# Refining a minibinder against a Clostridioides difficile glycosyltransferase

The target is a glycosyltransferase from Clostridioides difficile, possibly a single domain of it. Its binding site is a largely helical surface, with hydrophobic side chains bordered by charged ones and a loop.

Target sequence: MFCNDIDKFTLEFKHVLDGKRKINNPNEKLEYLHNMRILLNEYPFYNRIIKIFISELEESITESEEFKLLKDNFIIRIENMIENGKINDAKLLIEDYSKTFADDVKILNIKAILFMCEDKFEEADFALKKALSLDLENEDTIYNIEYLENLK

Starting binder, 64 residues: SKNFNFEGWSAEELYERIFEVLAEIKEAEARVARSGSPEDKEELEDLYRELGVVFREYLKKTFN

This is the structural model for those sequences.
């Protein structure tokens, strides 16, 4: 029943575009992307059209210095929580990070450190191997691999 | 492959064009379903590409 009513799709898409919320900052841009993804689930018959919009939104967001700053701010917040011993809070923030950002070398190293703190050595090893595949020469990754080998 | 230029267009003009292109896509999809011709398929692909370009330009005006 989701896929064949173009007039209904057009009205709901207009609602999203007219922006009940102004798109003024990176968090609001990400909410706009989320709302487009909801439309994709509601109107699978129009998935090609909606995927074009999602692709342009993703490109607009990820090419911006604002997105880069948002990503860096997440990392700093996660690192601060770990330094202050707030491990469970750090894990929740890592889950939120993962809703928005793909894995990168920094977050994978953070995940590995947390896995090692929990004696989850297989999970730590997997995260570090993935980090190594992204950057063979990253000093933090190399250090953490050696550290993990000494814990096993 | 067709190039699209929206230089100088207002956000309102881009918004209106988005919905015009959506209507044209609907009609072009019906033509492809009936004919299957390479010409109709190419027209549809051009419309999908225009949709992406016009939406990108709209985002430039609305994402400050």
């Amino acid at each position: 029943m989701f896929c064949n009513d173009i007039d209904k799709f057009t009205l709901e898409f207009k609602h999203v575009l007219d922006g009940k919320r102004k798109i003024n900052n990176p968090n609001e841009k990400l909410e706009y992307l989320h709302n487009m993804r909801i439309l994709l689930n509601e109107y699978p018959f129009y998935n090609r059209i909606i995927k074009i919009f999602i692709s342009e939104l993703e490109e607009s967001i990820t090419e911006s210095e604002e997105f880069k700053l948002l990503k860096d701010n997440f990392i700093i917040r996660i690192e601060n929580m770990i330094e202050n011993g707030k491990i469970n809070d750090a894990k929740l923030l890592i889950e939120d990070y993962s809703k928005t950002f793909a894995d990168d070398v920094k977050i994978l190293n953070i995940k590995a450190i947390l896995f090692m703190c929990e004696d989850k050595f297989e999970e730590a090893d997997f995260a570090l191997k993935k980090a190594l595949s992204l950057d063979l020469e990253n000093e933090d990754t190399i250090y953490n691999i050696e550290y993990l080998e000494n814990l096993k | 492959s067709k190039n699209f230029n929206f230089e100088g267009w207002s956000a309102e003009e881009l918004y209106e064009r988005i919905f015009e292109v959506l209507a044209e896509i609907k009609e072009a999809e019906a033509r492809v379903a009936r004919s299957g011709s390479p010409e109709d398929k190419e027209e549809l692909e051009d419309l999908y590409r225009e949709l992406g370009v016009v939406f990108r330009e709209y985002l430039k005006k609305t994402f400050n």

The binder's first helix lies against target Ile6, Phe13 and Leu17, and its second against target Arg48, Ile49, Phe53, Glu56 and Leu57. All structures and binding effects here are computed, not measured, and may be mistaken. Each round mutates the parent, the best binder so far.

## Round 1

Q: If built, would the Lys26Arg, Phe55His, Leu59Trp, Phe63Tyr variant outbind the parent?

A: Probably not; it is predicted to fall far short. Binder Phe55, Leu59 and Phe63 originally surround target Leu57, and the variant has no reliable placement. Added polarity or bulk may disrupt that cluster.

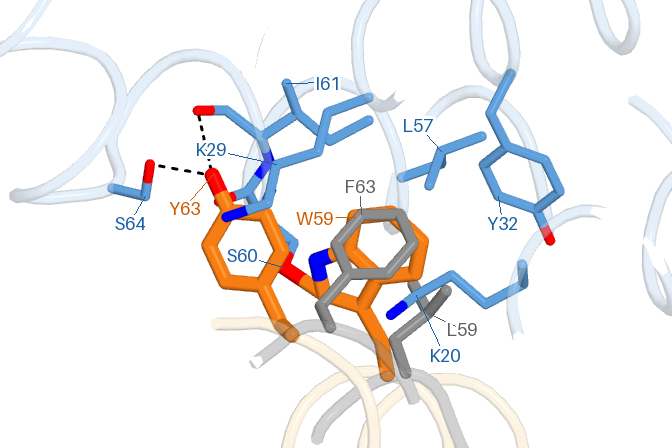
Phe63Tyr and Leu59Trp near target Tyr32, Leu57 and Ile61, with old side chains gray, new ones orange and target residues blue. These views use one predicted model apiece and draw its polar contacts as dashes; only those that persist from model to model count as bonds in the text.

## Round 2

Q: How do Phe19Gln, Glu45Tyr, Tyr48Asn and Asn64Tyr rate as changes to binding?

A: Very harmful, most likely. In the parent, Phe19 covers target Phe13 and Leu17, Glu45 pairs with target Arg48, and Tyr48 meets target Ile49 and Ile52. No dependable complex emerges, perhaps because small amides replace aromatic packing poorly.

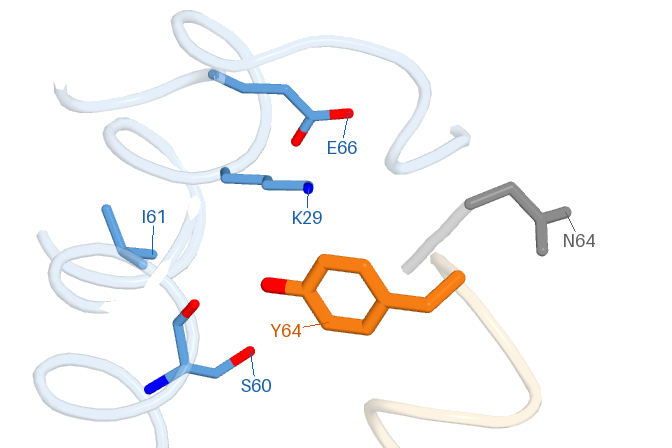
Asn64Tyr, overlaid on the parent's pose, near target Lys29 and Glu66.

## Round 3

Q: Are Ile18Val, Phe19Met, Arg56His and Leu59Phe together affinity-enhancing, affinity-reducing or affinity-neutral?

A: Strongly affinity-reducing, by prediction. The parent's Phe19 rests on target Phe13, and its Arg56 and Leu59 on target Glu56. With both helices altered, the binder's position becomes uncertain, and no single mutation can be blamed.

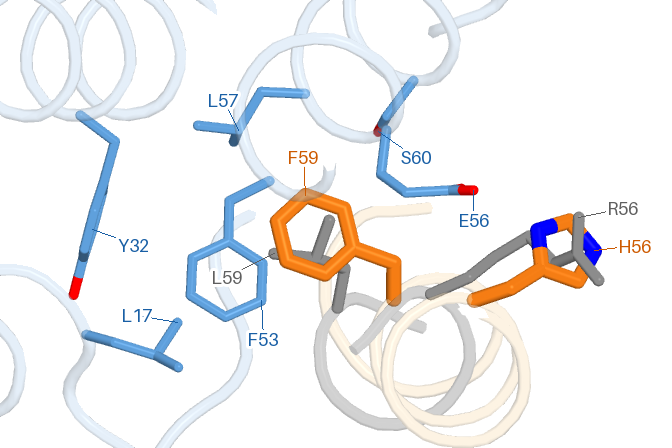
Leu59Phe and Arg56His beside target Phe53, Glu56 and Leu57.

## Round 4

Q: Is the Tyr48Phe, Phe55Trp variant a tighter or looser binder than the parent?

A: Much looser, as modelled. Binder Phe48 keeps the tyrosine's partners. Binder Trp55 gives up target Leu57, reaches target Phe13 and hydrogen-bonds to the backbone of target Phe53. These contacts do not explain so large a drop.

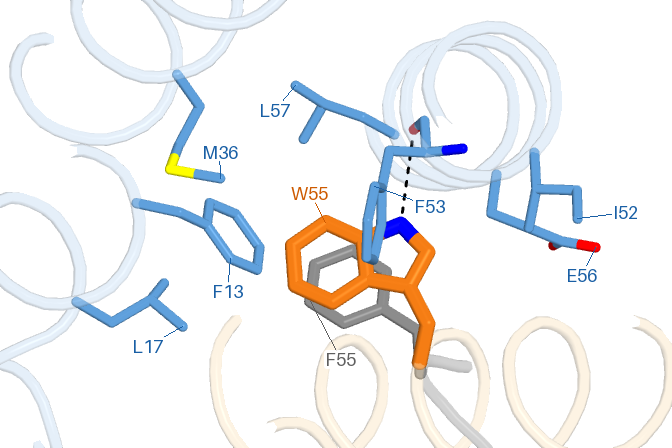
Phe55Trp among target Phe13, Leu17, Phe53 and Leu57.

## Round 5

Q: Would a binder carrying Tyr15Arg, Ile18Leu, Phe55His and Leu59Arg beat the parent?

A: Probably not; it is expected to bind far more weakly, with no settled pose. The parent's Tyr15 and Phe55 touch target Leu17, and its Leu59 touches target Leu57. Those leucines plausibly make poor partners for charged or polar replacements.

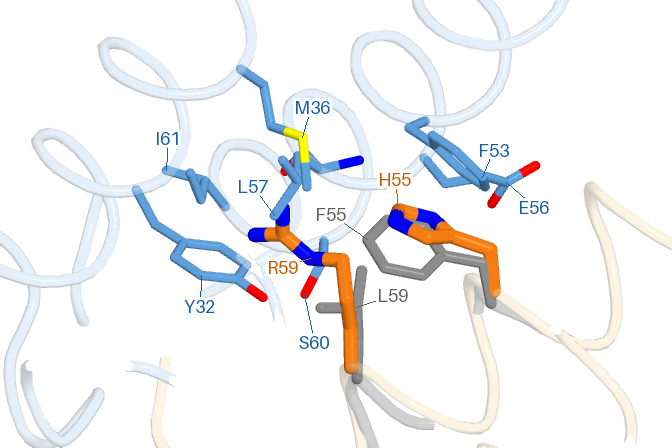
Phe55His and Leu59Arg, overlaid on the parent's pose, near target Phe53 and Leu57.

## Round 6

Q: How should Glu16Asp, Lys26Phe, Leu51Gln and Leu59Phe be rated for binding?

A: Beneficial, most likely, and all four carry forward. Where binder Lys26 met only target Ile6, Phe26 also reaches target Phe9 and Tyr46. Binder Phe59 adds target Phe53, which binder Gln51 releases, while Asp16 has no steady partner. The new rings may outweigh the loss of binder Leu22's packing and Glu45's salt bridge.

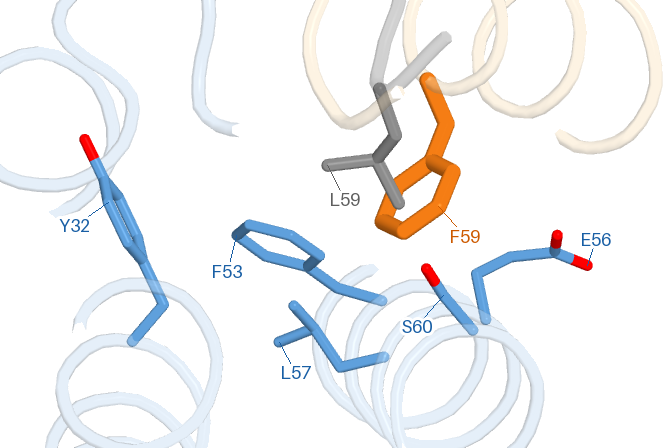
Leu59Phe beside target Phe53, Glu56, Leu57 and Ser60.

## Round 7

Q: Do Tyr15Leu, Phe55Leu, Arg56Val and Lys61Tyr enhance affinity, reduce it or leave it unchanged?

A: They sharply reduce predicted affinity. Binder Leu55 keeps the same partners, but Val56 loses the arginine's salt bridge to target Glu56, and Leu15 trades target Gly19 for Lys14. The binder shifts and its Phe19 leaves target Leu17, so the damage may be distributed.

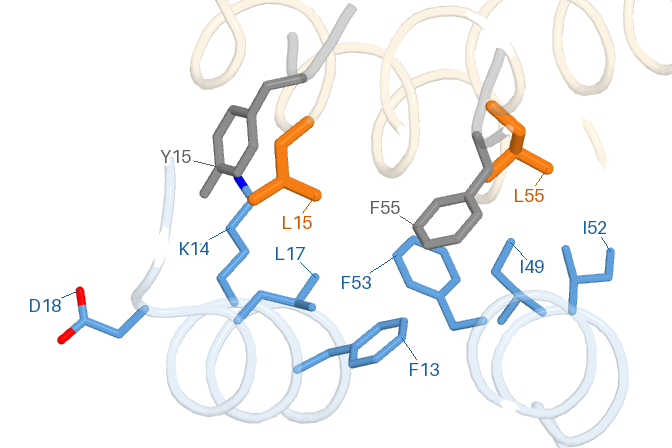
Phe55Leu and Tyr15Leu near target Lys14, Leu17 and Phe53.

## Round 8

Q: Do Tyr15Trp, Phe19Val, Arg56Lys and Asn64Ile make binding tighter or looser?

A: Far looser in the prediction, which finds no convincing arrangement. Lysine retains the charge that binder Arg56 offers target Glu56, but valine probably cannot span target Thr10, Phe13, Lys14 and Leu17 as binder Phe19 does.

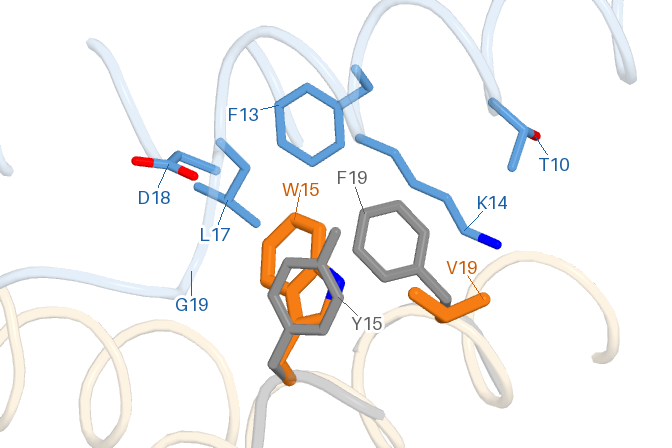
Tyr15Trp and Phe19Val, overlaid on the parent's pose, near target Phe13 and Leu17.

## Round 9

Q: If made, would the Tyr15Val, Ile18Trp, Lys61Tyr, Asn64Val variant outbind the parent?

A: Probably not; it is predicted to trail badly, with no trustworthy pose. The parent's Tyr15 lies against target Leu17 and Gly19, while the other three positions only graze the target. Losing that ring or crowding in tryptophan could be responsible.

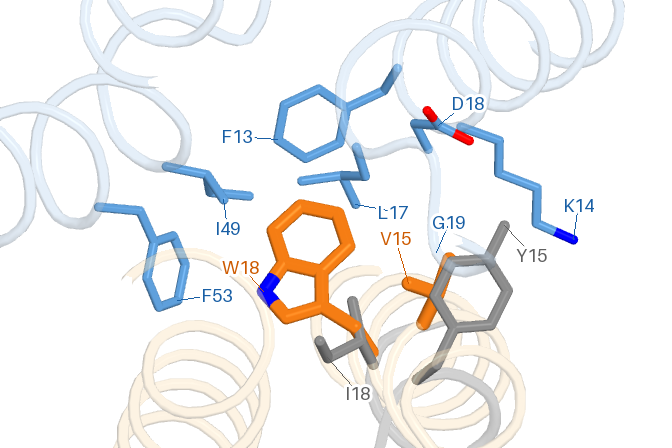
Tyr15Val and Ile18Trp near target Leu17, Gly19 and Ile49.

## Round 10

Q: How do Phe19Leu and Phe59Val rate as binding modifications?

A: Very harmful, most likely. The parent's Phe19 meets target Phe13 and Leu17, and its Phe59 meets target Phe53 and Leu57. Both replacements are hydrophobic, yet the variant cannot be placed reliably, suggesting that size or ring shape matters at one or both positions.

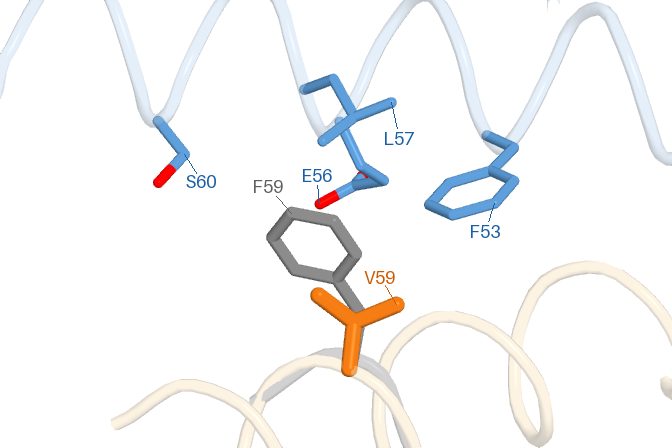
Phe59Val, overlaid on the parent's pose, beside target Phe53 and Leu57.

## Round 11

Q: Is the set Glu12Gln, Gly52Lys, Phe55Ala and Thr62Ile affinity-enhancing, affinity-reducing or affinity-neutral?

A: Affinity-enhancing, as computed, and it becomes the parent. Binder Lys52 lies along target Ile52, which glycine hardly reached. Binder Ala55 keeps only target Phe53, which binder Tyr58 now also meets. Binder Ile62 preserves a backbone hydrogen bond to target Ile23, and Gln12 makes no lasting contact. Replacing glycine may also steady the helix, offsetting packing lost by binder Phe26 and Phe59.

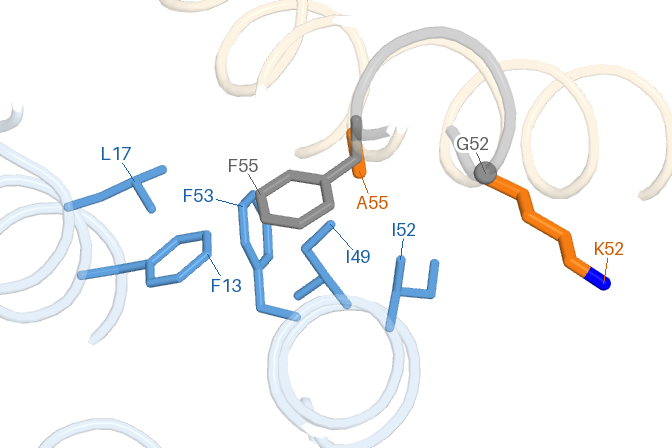
Phe55Ala and Gly52Lys near target Ile49, Ile52 and Phe53.

## Round 12

Q: Relative to the parent, is the Arg56Ile, Ile62Glu variant tighter or looser?

A: Looser, by prediction. Binder Ile56 still touches target Glu56 but cannot form a salt bridge, and binder Glu62 loses the backbone hydrogen bond to target Ile23. Either loss could account for the decline.

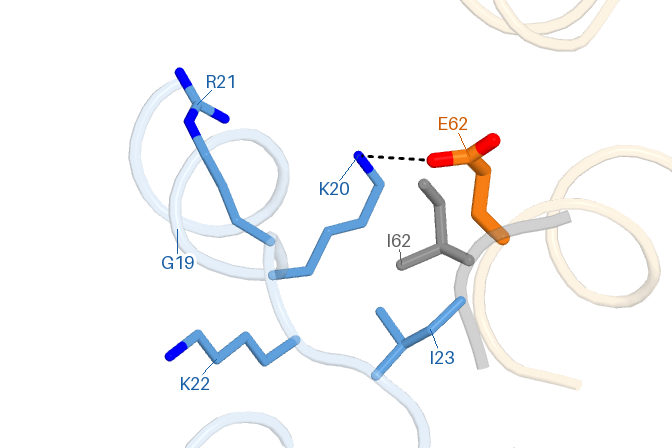
Ile62Glu beside target Arg21, Lys22 and Ile23.

## Round 13

Q: Would a binder with Tyr58Met and Phe59Ile beat the parent?

A: Probably not; modelled binding is far weaker. Binder Met58 lacks the hydroxyl for tyrosine's hydrogen bond to the backbone of target Leu17, and only brushes target Phe53. Binder Ile59 exchanges target Ser60 for Phe53. New packing elsewhere apparently cannot replace the two rings.

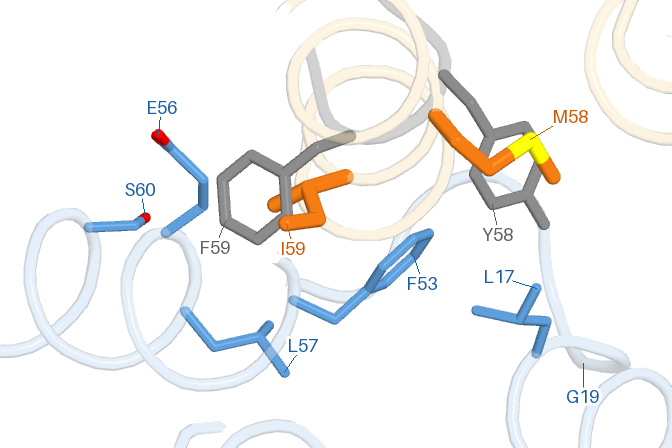
Phe59Ile and Tyr58Met near target Leu17, Phe53 and Leu57.

## Round 14

Q: What rating do Phe19Tyr and Arg56His earn for binding?

A: Very harmful, most likely. Binder Tyr19 keeps target Thr10 and Phe13 but loses Lys14 and Leu17, perhaps because its hydroxyl is awkward to bury. Binder His56 swaps the salt bridge with target Glu56 for a hydrogen bond, which may also contribute.

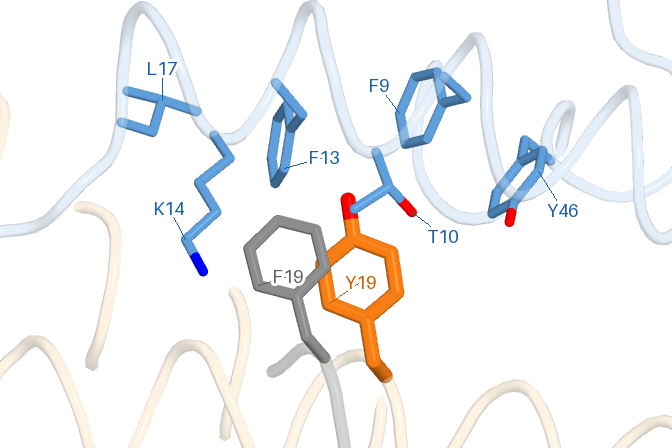
Phe19Tyr among target Thr10, Phe13, Lys14 and Leu17.

## Round 15

Q: Are Tyr15Asp, Leu22Lys, Ala55Phe and Ile62Lys affinity-enhancing, affinity-reducing or affinity-neutral?

A: Strongly affinity-reducing, as predicted, with no clear docking position. Charges replace binder Tyr15, which met target Lys14 and Leu17, and binder Leu22, which met target Phe9. Burying them is probably costly, and the restored ring at binder position 55 cannot be judged separately.

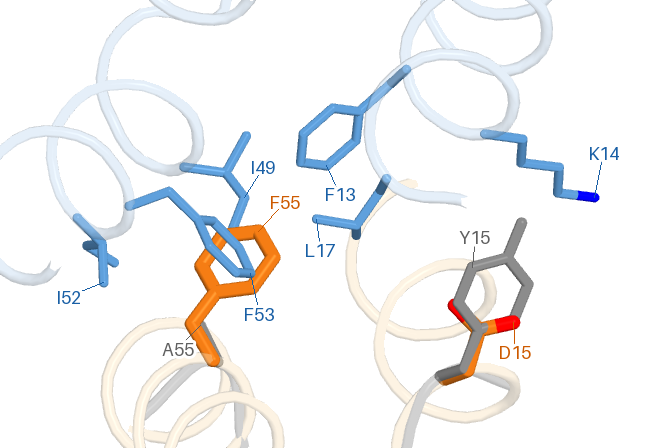
Ala55Phe and Tyr15Asp, overlaid on the parent's pose, near target Leu17 and Phe53.

## Round 16

Q: Do Glu29Asp and Phe63Leu give a tighter or looser binder?

A: Tighter, as modelled, and both are kept. Binder Leu63 retains target Ile23 and trades target Tyr32 and Leu57 for Lys29, while binder Asp29 has no steady contact. Binder Ile18 gains target Leu17 and Phe53, and binder Tyr15 gains target Asp18. The smaller leucine may let the first helix settle closer, though binder Tyr58 and Phe59 shed some packing.

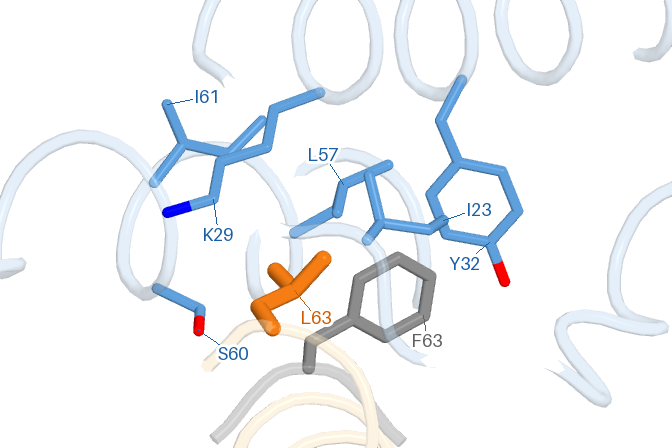
Phe63Leu near target Ile23, Lys29 and Tyr32.

## Round 17

Q: If built, would the Gln51Thr, Leu63Tyr variant outbind the parent?

A: Probably not; it is expected to fall short. Binder Thr51 keeps target Phe53 and adds Ile52, while binder Tyr63 adds target Tyr32 and Leu57 to the leucine's partners. The extra contacts leave the decline unexplained.

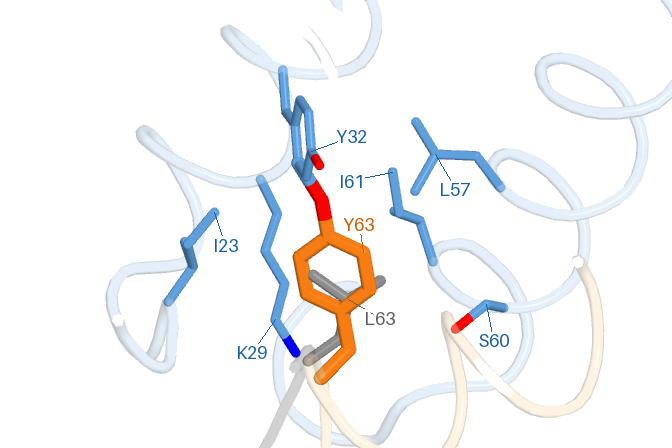
Leu63Tyr near target Ile23, Lys29, Tyr32 and Leu57.

## The final design

The best design comes from round 16 and also carries the mutations of rounds 6 and 11. It is predicted to bind far better than the start, through a confidently modelled interface.

Final sequence: SKNFNFEGWSAQELYDRIFEVLAEIFEADARVARSGSPEDKEELEDLYREQKVVAREYFKKILN

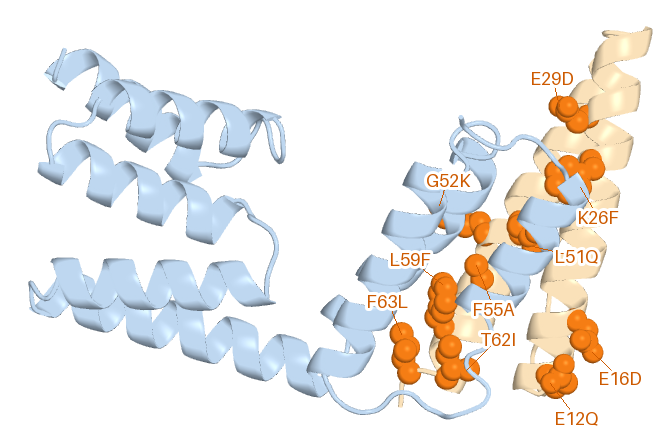
The final complex, with the target pale blue, the binder pale orange and side chains that differ from the start as orange spheres.

## What this target wants

Every round combines mutations, so preferences at single positions are inferences. The predictions favor an aromatic binder face: Tyr15 and Phe19 around target Leu17, Phe26 by target Ile6 and Phe9, Tyr48 over target Ile49 and Ile52, and Phe59 against target Phe53 and Leu57. Binder Ile18, Leu22 and Leu63 add aliphatic packing, and alanine suffices at position 55 alongside Lys52.

The favored polar links are salt bridges from binder Arg56 to target Glu56 and, less consistently, binder Glu45 to target Arg48. Binder Tyr58 hydrogen-bonds to the target backbone at Leu17 and Gly19, and binder Ile62 pairs backbones with target Ile23.

The predictions disfavor combinations that replace binder Tyr15, Phe19 or Arg56, strip the rings from positions 58 and 59, or put charges against the hydrophobic patch. More bulk or more contacts alone do not ensure better predicted binding.